# Fitting an antibody to a surface of mixed charge

Immunity protein 35 of a Hymenobacter polymorphic toxin system presented a site where acidic and basic side chains lay among aromatic rings and small residues. Covering such a surface means stripping water from charged groups, a cost that a binder has to recover.

Target sequence: MIPQEHFRKIDDEQLKLVGALEGYCPVQAEGTVNAYPFYFRARWKEWAFSIAETSLMDAVDMQSFEGGEAYGFLVSGSVPGKYDASWMDYDVAEAIIKDCCRQYHQLRSA

Starting antibody Fv: VH: EVQLVESGGGLVQPGGSLRLSCAASGFTSDDYKIHWVRQSPGKGLEWVARIFPLVGITRYADSVKGRFTISADTSKNTAYLQMNSLRAEDTAIYYCSRSDLPRGDPLAYWGQGTLVTVSS VL: DIQMTQSPILLSASVGDRVTITCRASQDEDFLVAWYQQRTNGSPRLLIYSDSNLESGVPSRFSGSRSGTDFTLTISSLQPEDEADYYCQQYFKEPYTFGAGTKVEIK

Co-folded model of the target and the binder:
Amino acid sequence: MIPQEHFRKIDDEQLKLVGALEGYCPVQAEGTVNAYPFYFRARWKEWAFSIAETSLMDAVDMQSFEGGEAYGFLVSGSVPGKYDASWMDYDVAEAIIKDCCRQYHQLRSA
Amino acid sequence: EVQLVESGGGLVQPGGSLRLSCAASGFTSDDYKIHWVRQSPGKGLEWVARIFPLVGITRYADSVKGRFTISADTSKNTAYLQMNSLRAEDTAIYYCSRSDLPRGDPLAYWGQGTLVTVSS
Amino acid sequence: DIQMTQSPILLSASVGDRVTITCRASQDEDFLVAWYQQRTNGSPRLLIYSDSNLESGVPSRFSGSRSGTDFTLTISSLQPEDEADYYCQQYFKEPYTFGAGTKVEIK
Repeated sequence: MIPQEHFRKIDDEQLKLVGALEGYCPVQAEGTVNAYPFYFRARWKEWAFSIAETSLMDAVDMQSFEGGEAYGFLVSGSVPGKYDASWMDYDVAEAIIKDCCRQYHQLRSA
Repeated sequence: EVQLVESGGGLVQPGGSLRLSCAASGFTSDDYKIHWVRQSPGKGLEWVARIFPLVGITRYADSVKGRFTISADTSKNTAYLQMNSLRAEDTAIYYCSRSDLPRGDPLAYWGQGTLVTVSS
Repeated sequence: DIQMTQSPILLSASVGDRVTITCRASQDEDFLVAWYQQRTNGSPRLLIYSDSNLESGVPSRFSGSRSGTDFTLTISSLQPEDEADYYCQQYFKEPYTFGAGTKVEIK
């Protein structure tokens, strides 16, 4: 099987999302949602998405810091198979990121 | 030909400030990151900071967080490292380096470096 | 932070010798490791990226490999121009970290 992409720009004006997906093992993305930094990582059986709403904590560090969700928004999920997330299709990763952004905006607008 | 040229190094007293520049020429891709890496006899090569201009995200080594600020002016093809509250241990040769994203983040291009000396 | 432990610190070899330099990562994860050459008074030069991919313009006598958390740079037949310092670097997780370096001398 031939890999299709190792880098993809993401730009969604309605979600105020600007970012880029890169690499495999893990699949990663970074950028901004409403000008706040976000980080996405997919590896092994799971993925995580974080938005840092303060300069006191980087979005990437929120995912490994106990209580990191207090610095913004943090959500995670799992996939079937042990390594499926490490090799996640970029269409799937982008869909997850956008869904996380929708959850974030809904939470902050309430 | 592609080229990175650092400037702005010099001698400064502890607590002082310097601004380093990294001028890029000959590059055609906008999908890149700029890194600062420093080299000293005591610490060897140490990654300091990087910026991803496309998305505006910066990251810093813990040793420089709060003191150093990386920025980029893409219209001038130039990245900067603002160094404040300098300490003796910041003495090093500072390189800028560029990674091109289709390959991930290997540091494929390096400037010749600029020396920063922090001493009384 | 991920520590990269590089060995040997100093390697003295003759032209034509096979030279091997090793880095060990402190954590058991899938990594991206690069290797750099730095000649006296020069800047680092990328040789190998993603563990084993040869950078464009680098001679084919250079190769990289991985076994678990051990990463190896090999020069199959040492040439006089290969006298330099060599560094490994992980770029999987920020902060990116380098090995302490290996000085390769021609004897």

Residues were numbered sequentially along each chain rather than by an antibody convention. All structures and binding effects were computed, so experiments might show something different. Each step mutated the best design so far, the reference, and only predicted improvements were carried forward.

## The CDR3 loops

Step 1 put heavy D to R at position 105 and light F to D at position 92 into the binder: likely a far better binder than the start. Heavy D105 had sat near the like-charged target E22; arginine made no lasting contact but presumably relieved the repulsion. Light F92 had rested against target C25 and P26, whereas aspartate formed salt bridges with target R41 and R43. Either mutation could have driven the gain, and both entered the reference.

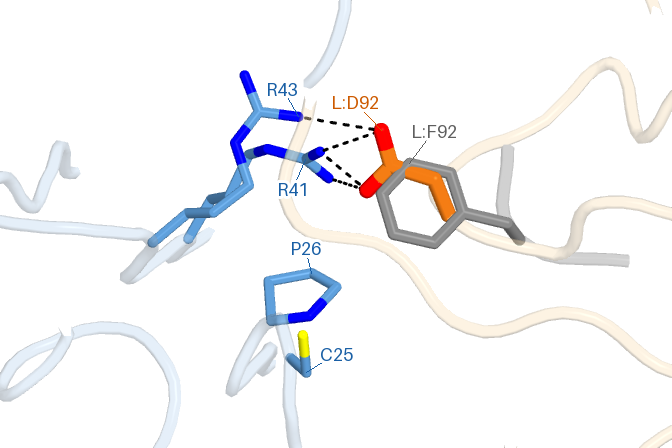
Light F to D at position 92, with the old side chain gray, the new one orange, and target C25, P26, R41 and R43 blue. These views use one predicted model apiece and draw its polar contacts as dashes; the description keeps to bonds found in a majority of the models.

In step 2, what heavy D to L at position 31, light N to S at position 53 and light D to M at position 92 did was sharply reduce predicted binding. No reliable binding arrangement emerged. Light N53 had only grazed target I2, so the likelier cost was neutralizing heavy D31 and light D92, the partners of target K9 and of target R41 and R43, respectively.

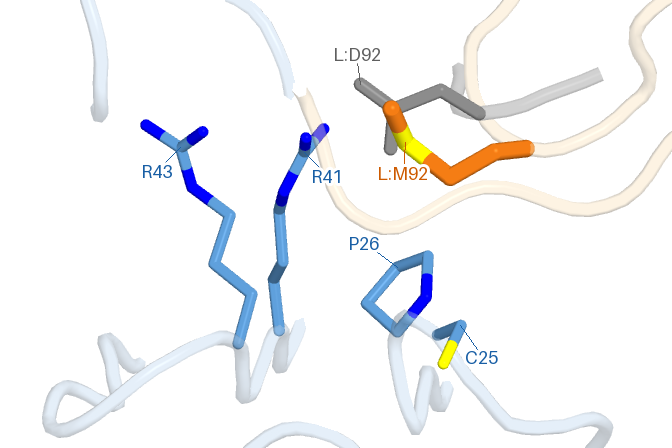
Light D to M at position 92, with target C25, P26, R41 and R43.

## Light CDR1 and heavy CDR2

As a result of step 3, light E to D at position 29 and D to F at position 30, predicted affinity roughly held. The shorter light D29 lost the salt bridge to target R43. Light F30 still lay against target C25, R43 and W44, trading a hydrogen bond to target S86 for a backbone hydrogen bond with R43. Neither mutation was kept.

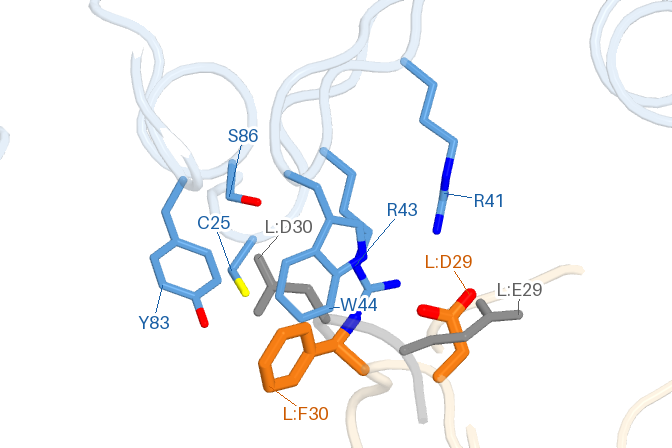
Light E to D at position 29 and D to F at position 30, with target C25, R43, W44 and S86.

The step 4 variant, with heavy F to I at position 52, light E to Y at position 29 and light L to H at position 32, was predicted to underperform the reference badly. Heavy F52 had covered target F7, A20 and E30, light E29 had paired with target R43, and light L32 had brushed target Y24 and C25. Losing the broad ring may have mattered, but the variant could not be placed reliably.

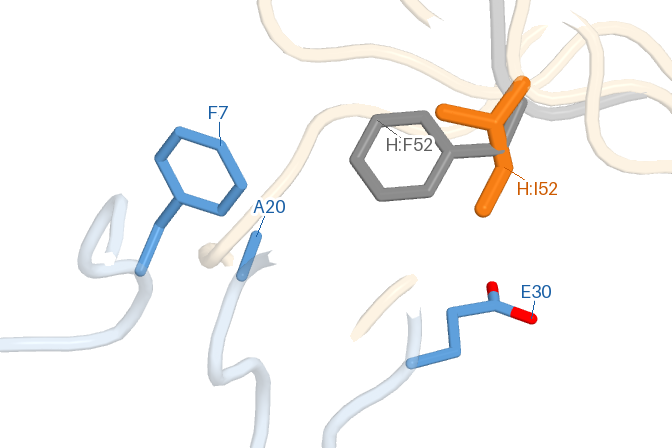
Heavy F to I at position 52, overlaid on the reference complex, with target F7, A20 and E30.

If step 5 went ahead, with heavy R to Q at position 59 and light F to Y at position 31, the reference was expected to remain much the better binder. Heavy R59 had bridged target D58 and D61 while leaning on V60; light F31 had scarcely reached target C25. The new arrangement was uncertain, but neutral glutamine could not have supplied those salt bridges.

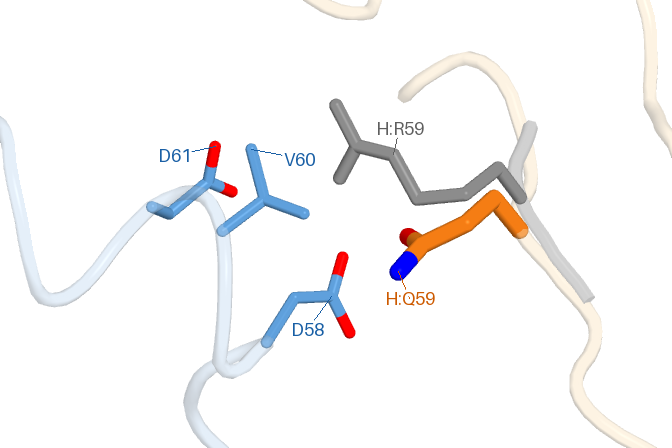
Heavy R to Q at position 59, with target D58, V60 and D61.

Step 6 changed heavy D to S at position 31, heavy R to E at position 50 and light K to Q at position 93. The predicted outcome was a steep decline, with no dependable structure. The mutations removed the charges paired with target K9 and E30, and a lysine resting on target R41. Heavy E50 may also have repelled target E30.

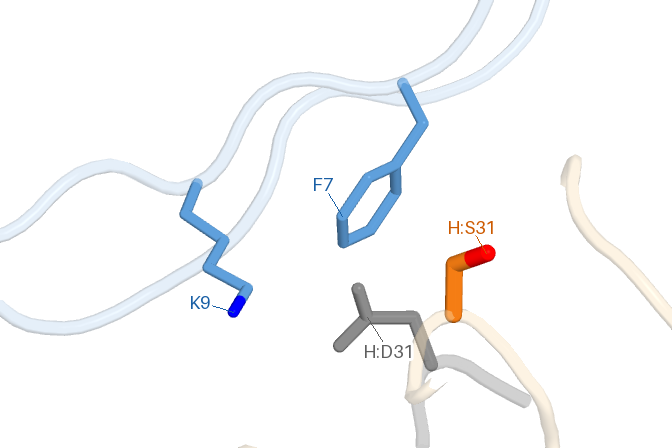
Heavy D to S at position 31, with target F7 and K9.

Step 7 introduced heavy L to K at position 54 and light D to P at position 30: likely a far poorer binder. Heavy L54 had lain against target K9, and light D30 against target C25, R43 and W44. Lysine might have repelled target K9, or proline strained the light loop, but the modelled complex was too uncertain to tell.

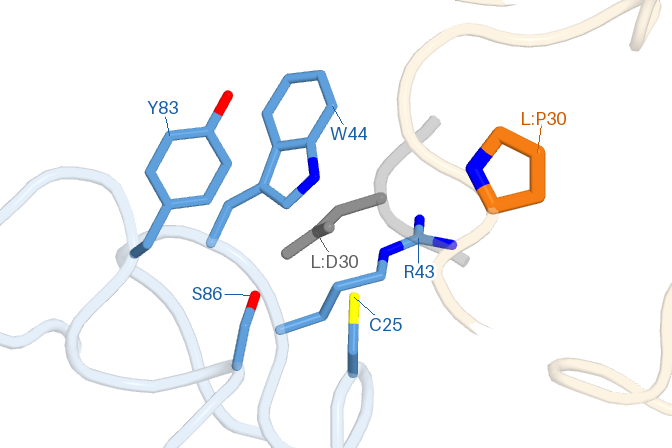
Light D to P at position 30, overlaid on the reference complex, with target C25, R43, W44 and S86.

## The target's aspartate and arginine patches

In step 8, what heavy R to Q at position 59, light S to V at position 50 and light D to W at position 92 did was greatly weaken computed binding. No convincing arrangement remained. Light S50 had only skimmed target I2, so the likelier cause was losing salt bridges at both patches, target D58 and D61 and target R41 and R43.

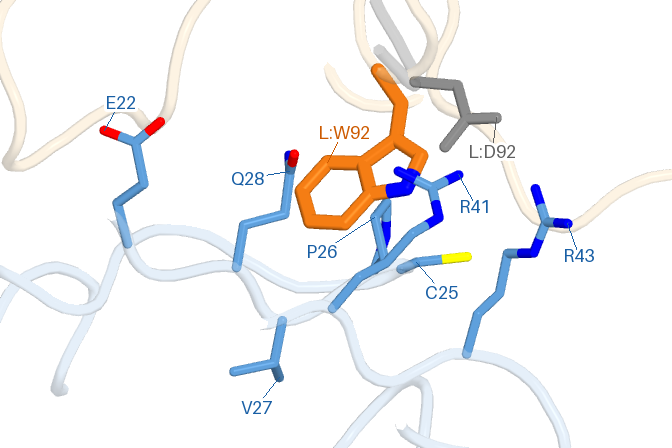
Light D to W at position 92, overlaid on the reference complex, with target C25, P26, R41 and R43.

As a result of step 9, heavy R to K at position 59 and light S to N at position 50, predicted affinity fell steeply. Lysine kept the positive charge, yet the complex was poorly defined. Arginine's broad guanidinium group may have spanned target D58 and D61 better, although the light mutation near target I2 could also have contributed.

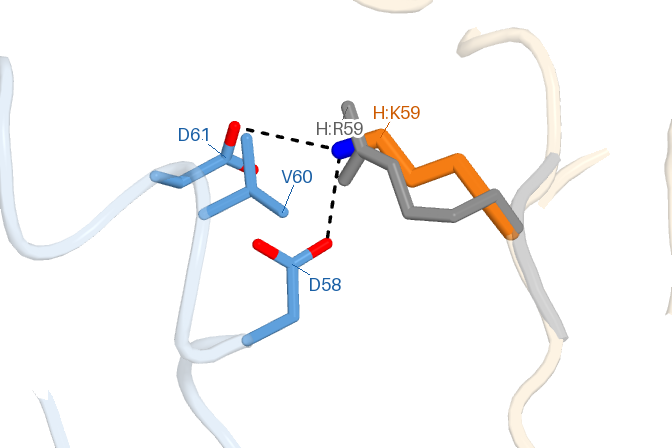
Heavy R to K at position 59, with target D58, V60 and D61.

The step 10 variant, with light D to S at position 30 and K to Q at position 93, roughly paralleled the reference in predicted binding and was not adopted. Neither new residue held a lasting contact, and light E29 lost its salt bridge to target R43. These contacts therefore seemed dispensable, which pointed to the heavy mutations as the trouble in step 6.

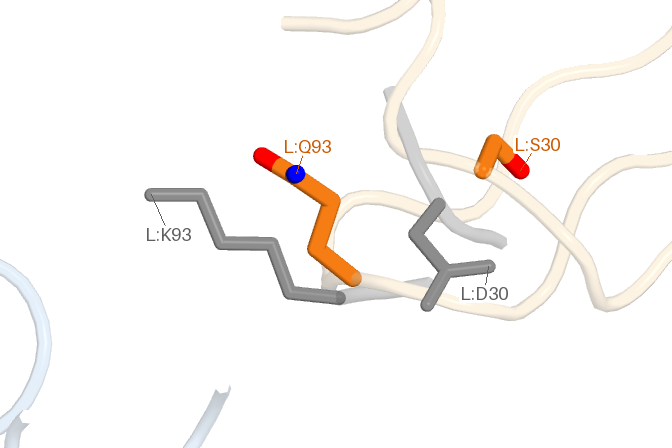
Light D to S at position 30 and K to Q at position 93, with the reference binder overlaid on the new complex.

If step 11 went ahead, with heavy R to N at position 59 and light S to D at position 50, the reference was expected to bind far better. Heavy N59 only grazed target D58, and light D50 brushed target H6. Heavy F52, V55 and I57 also lost contact with target F7, G19 and E30, respectively, suggesting that the arginine had helped seat the whole loop.

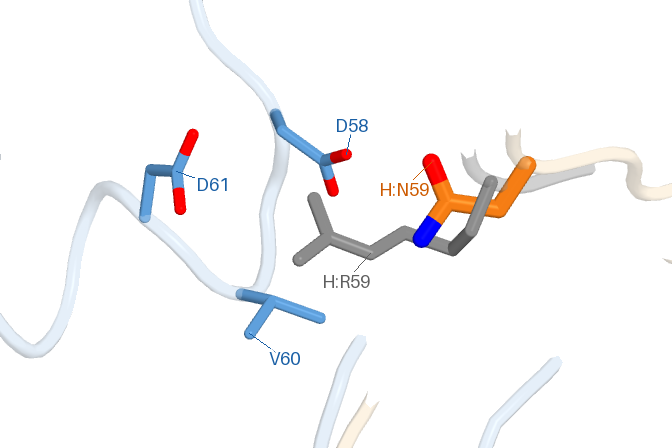
Heavy R to N at position 59, with target D58, V60 and D61.

## The target's strands and flanking loops

Step 12 changed heavy I to E at position 57 and light D to R at position 28. The computed outcome was a large decline, without a trustworthy structure. Heavy I57 had covered target E30, G31 and P37, so glutamate plausibly brought like charges together. Light D28 had made only glancing contact with target W44.

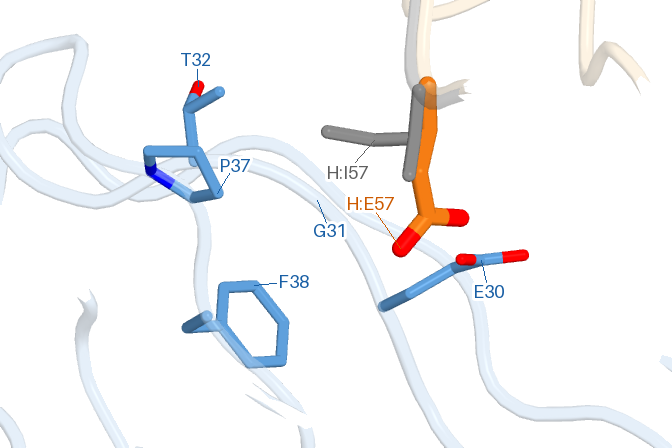
Heavy I to E at position 57, overlaid on the reference complex, with target E30, G31 and P37.

Step 13 introduced heavy L to P at position 54 and light S to R at position 50: likely a much poorer binder. The antibody shifted, with heavy P54 meeting target F7 instead of K9 and light R50 just reaching target W87. Heavy V55 left target V18, heavy L101 left target F7, and light E29 lost its salt bridge. Either mutation could have prompted the shift.

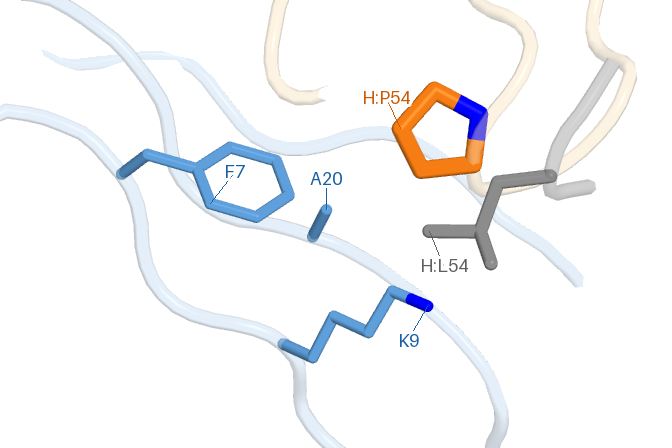
Heavy L to P at position 54, with target F7, K9 and A20.

In step 14, what heavy T to I at position 58, heavy S to V at position 99 and light D to Y at position 92 did was severely reduce predicted binding. The binder's placement became unclear. Neither heavy residue had steadily touched the target, which implicated the loss of light D92's pairing with target R41 and R43, though altered loop shapes remained possible.

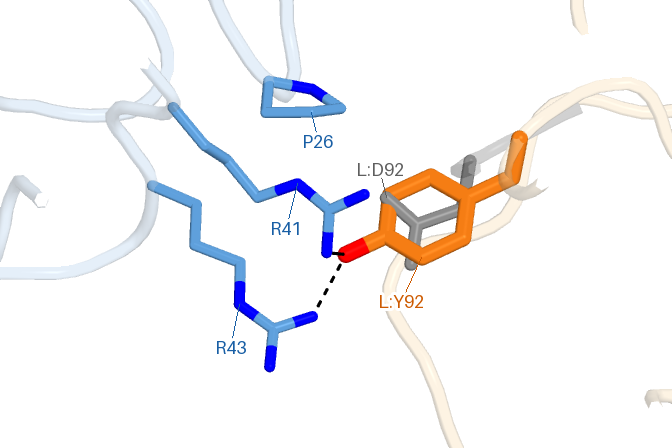
Light D to Y at position 92, with target P26, R41 and R43.

As a result of step 15, heavy P to Y at position 106, heavy A to E at position 108 and light D to E at position 30, predicted affinity increased. All three entered the reference. Light E30 stayed against target C25, R43 and W44, with a backbone hydrogen bond to R43 replacing the bond to target S86. Neither mutated heavy residue made lasting contact, but heavy R105 now lay against target E22 and hydrogen-bonded to its backbone, while heavy V55 left target G19. Removing proline may have let heavy CDR3 settle, though no mutation was tested alone.

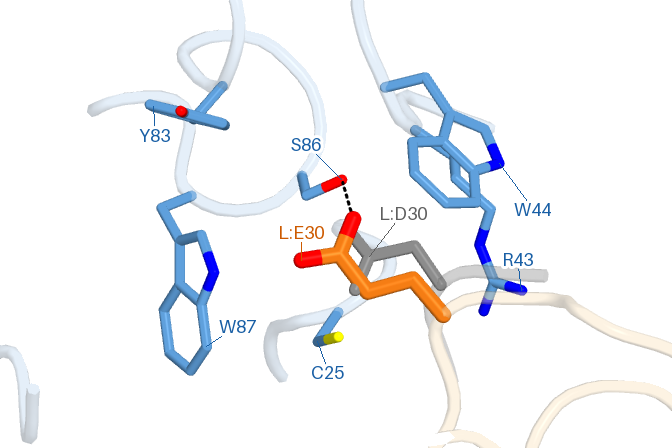
Light D to E at position 30, with target C25, R43, W44 and S86.

The step 16 variant, with heavy I to K at position 57, heavy R to Y at position 59 and light D to W at position 92, was predicted to fall far short of the new reference. It had no well-defined placement. Aromatic rings presumably could not replace the salt bridges at either charged patch, and lysine may have fitted target E30 and G31 less snugly than isoleucine.

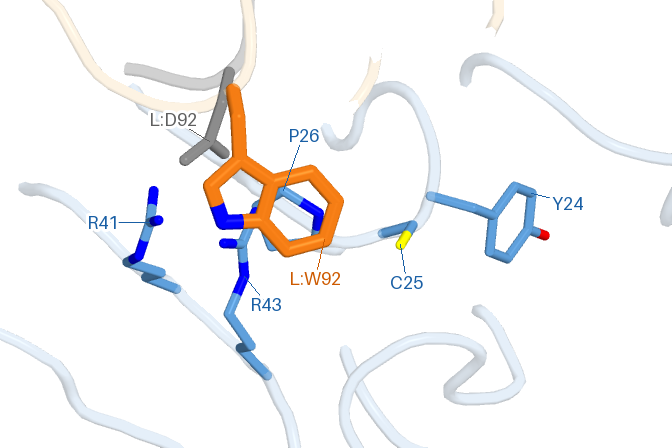
Light D to W at position 92, overlaid on the reference complex, with target P26, R41 and R43.

If step 17 went ahead, with heavy L to H at position 54 and R to F at position 59, the reference was expected to stay far ahead. Heavy H54 still met target K9, and heavy F59 rested on target D58 and V60 without salt bridges. Light E30 lost target C25 and W44. New contacts, including a salt bridge from heavy framework K65 to target D58, apparently did not compensate.

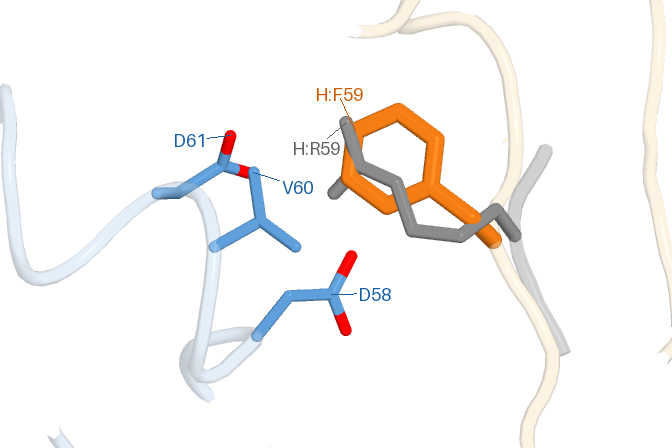
Heavy R to F at position 59, with target D58, V60 and D61.

## The whole interface

The best design combined steps 1 and 15 and was predicted to bind far better than the start, with a confidently modelled interface.

Final sequence: VH: EVQLVESGGGLVQPGGSLRLSCAASGFTSDDYKIHWVRQSPGKGLEWVARIFPLVGITRYADSVKGRFTISADTSKNTAYLQMNSLRAEDTAIYYCSRSDLPRGRYLEYWGQGTLVTVSS VL: DIQMTQSPILLSASVGDRVTITCRASQDEEFLVAWYQQRTNGSPRLLIYSDSNLESGVPSRFSGSRSGTDFTLTISSLQPEDEADYYCQQYDKEPYTFGAGTKVEIK

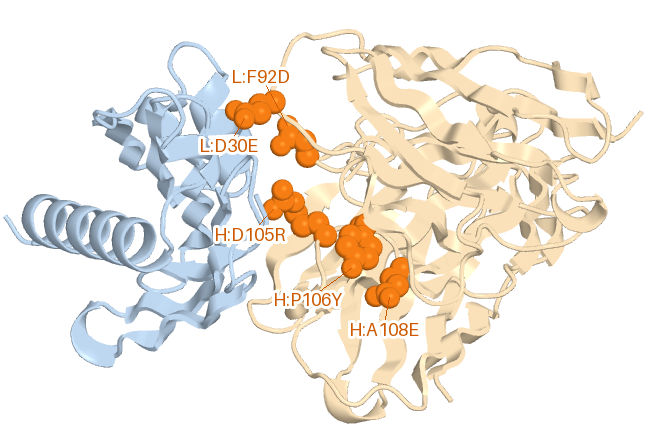
The final complex, with the target pale blue, the binder pale orange and side chains that differ from the start as orange spheres.

The predictions favored matched charges, especially aspartate at light 92 facing target R41 and R43, and arginine at heavy 59 facing target D58 and D61. Every variant replacing either fared far worse, though always alongside other mutations. Heavy D31 paired with target K9, basic heavy K33 and R50 served the acidic patch of target E22 and E30, and heavy R105 reached the backbone of target E22 and P26.

They also favored nonpolar side chains at heavy 52, 54, 55 and 57 over the target's strands, with heavy L101 and P102 against target F7. Light 30 was more permissive, and carried glutamate in the best design, together with heavy Y106 and E108. The changes to avoid, as far as grouped mutations could show, were acids facing target E22 or E30, bulky neutral residues at light 92, any substitute for heavy R59 including lysine, and charge or proline in the nonpolar face of heavy CDR2.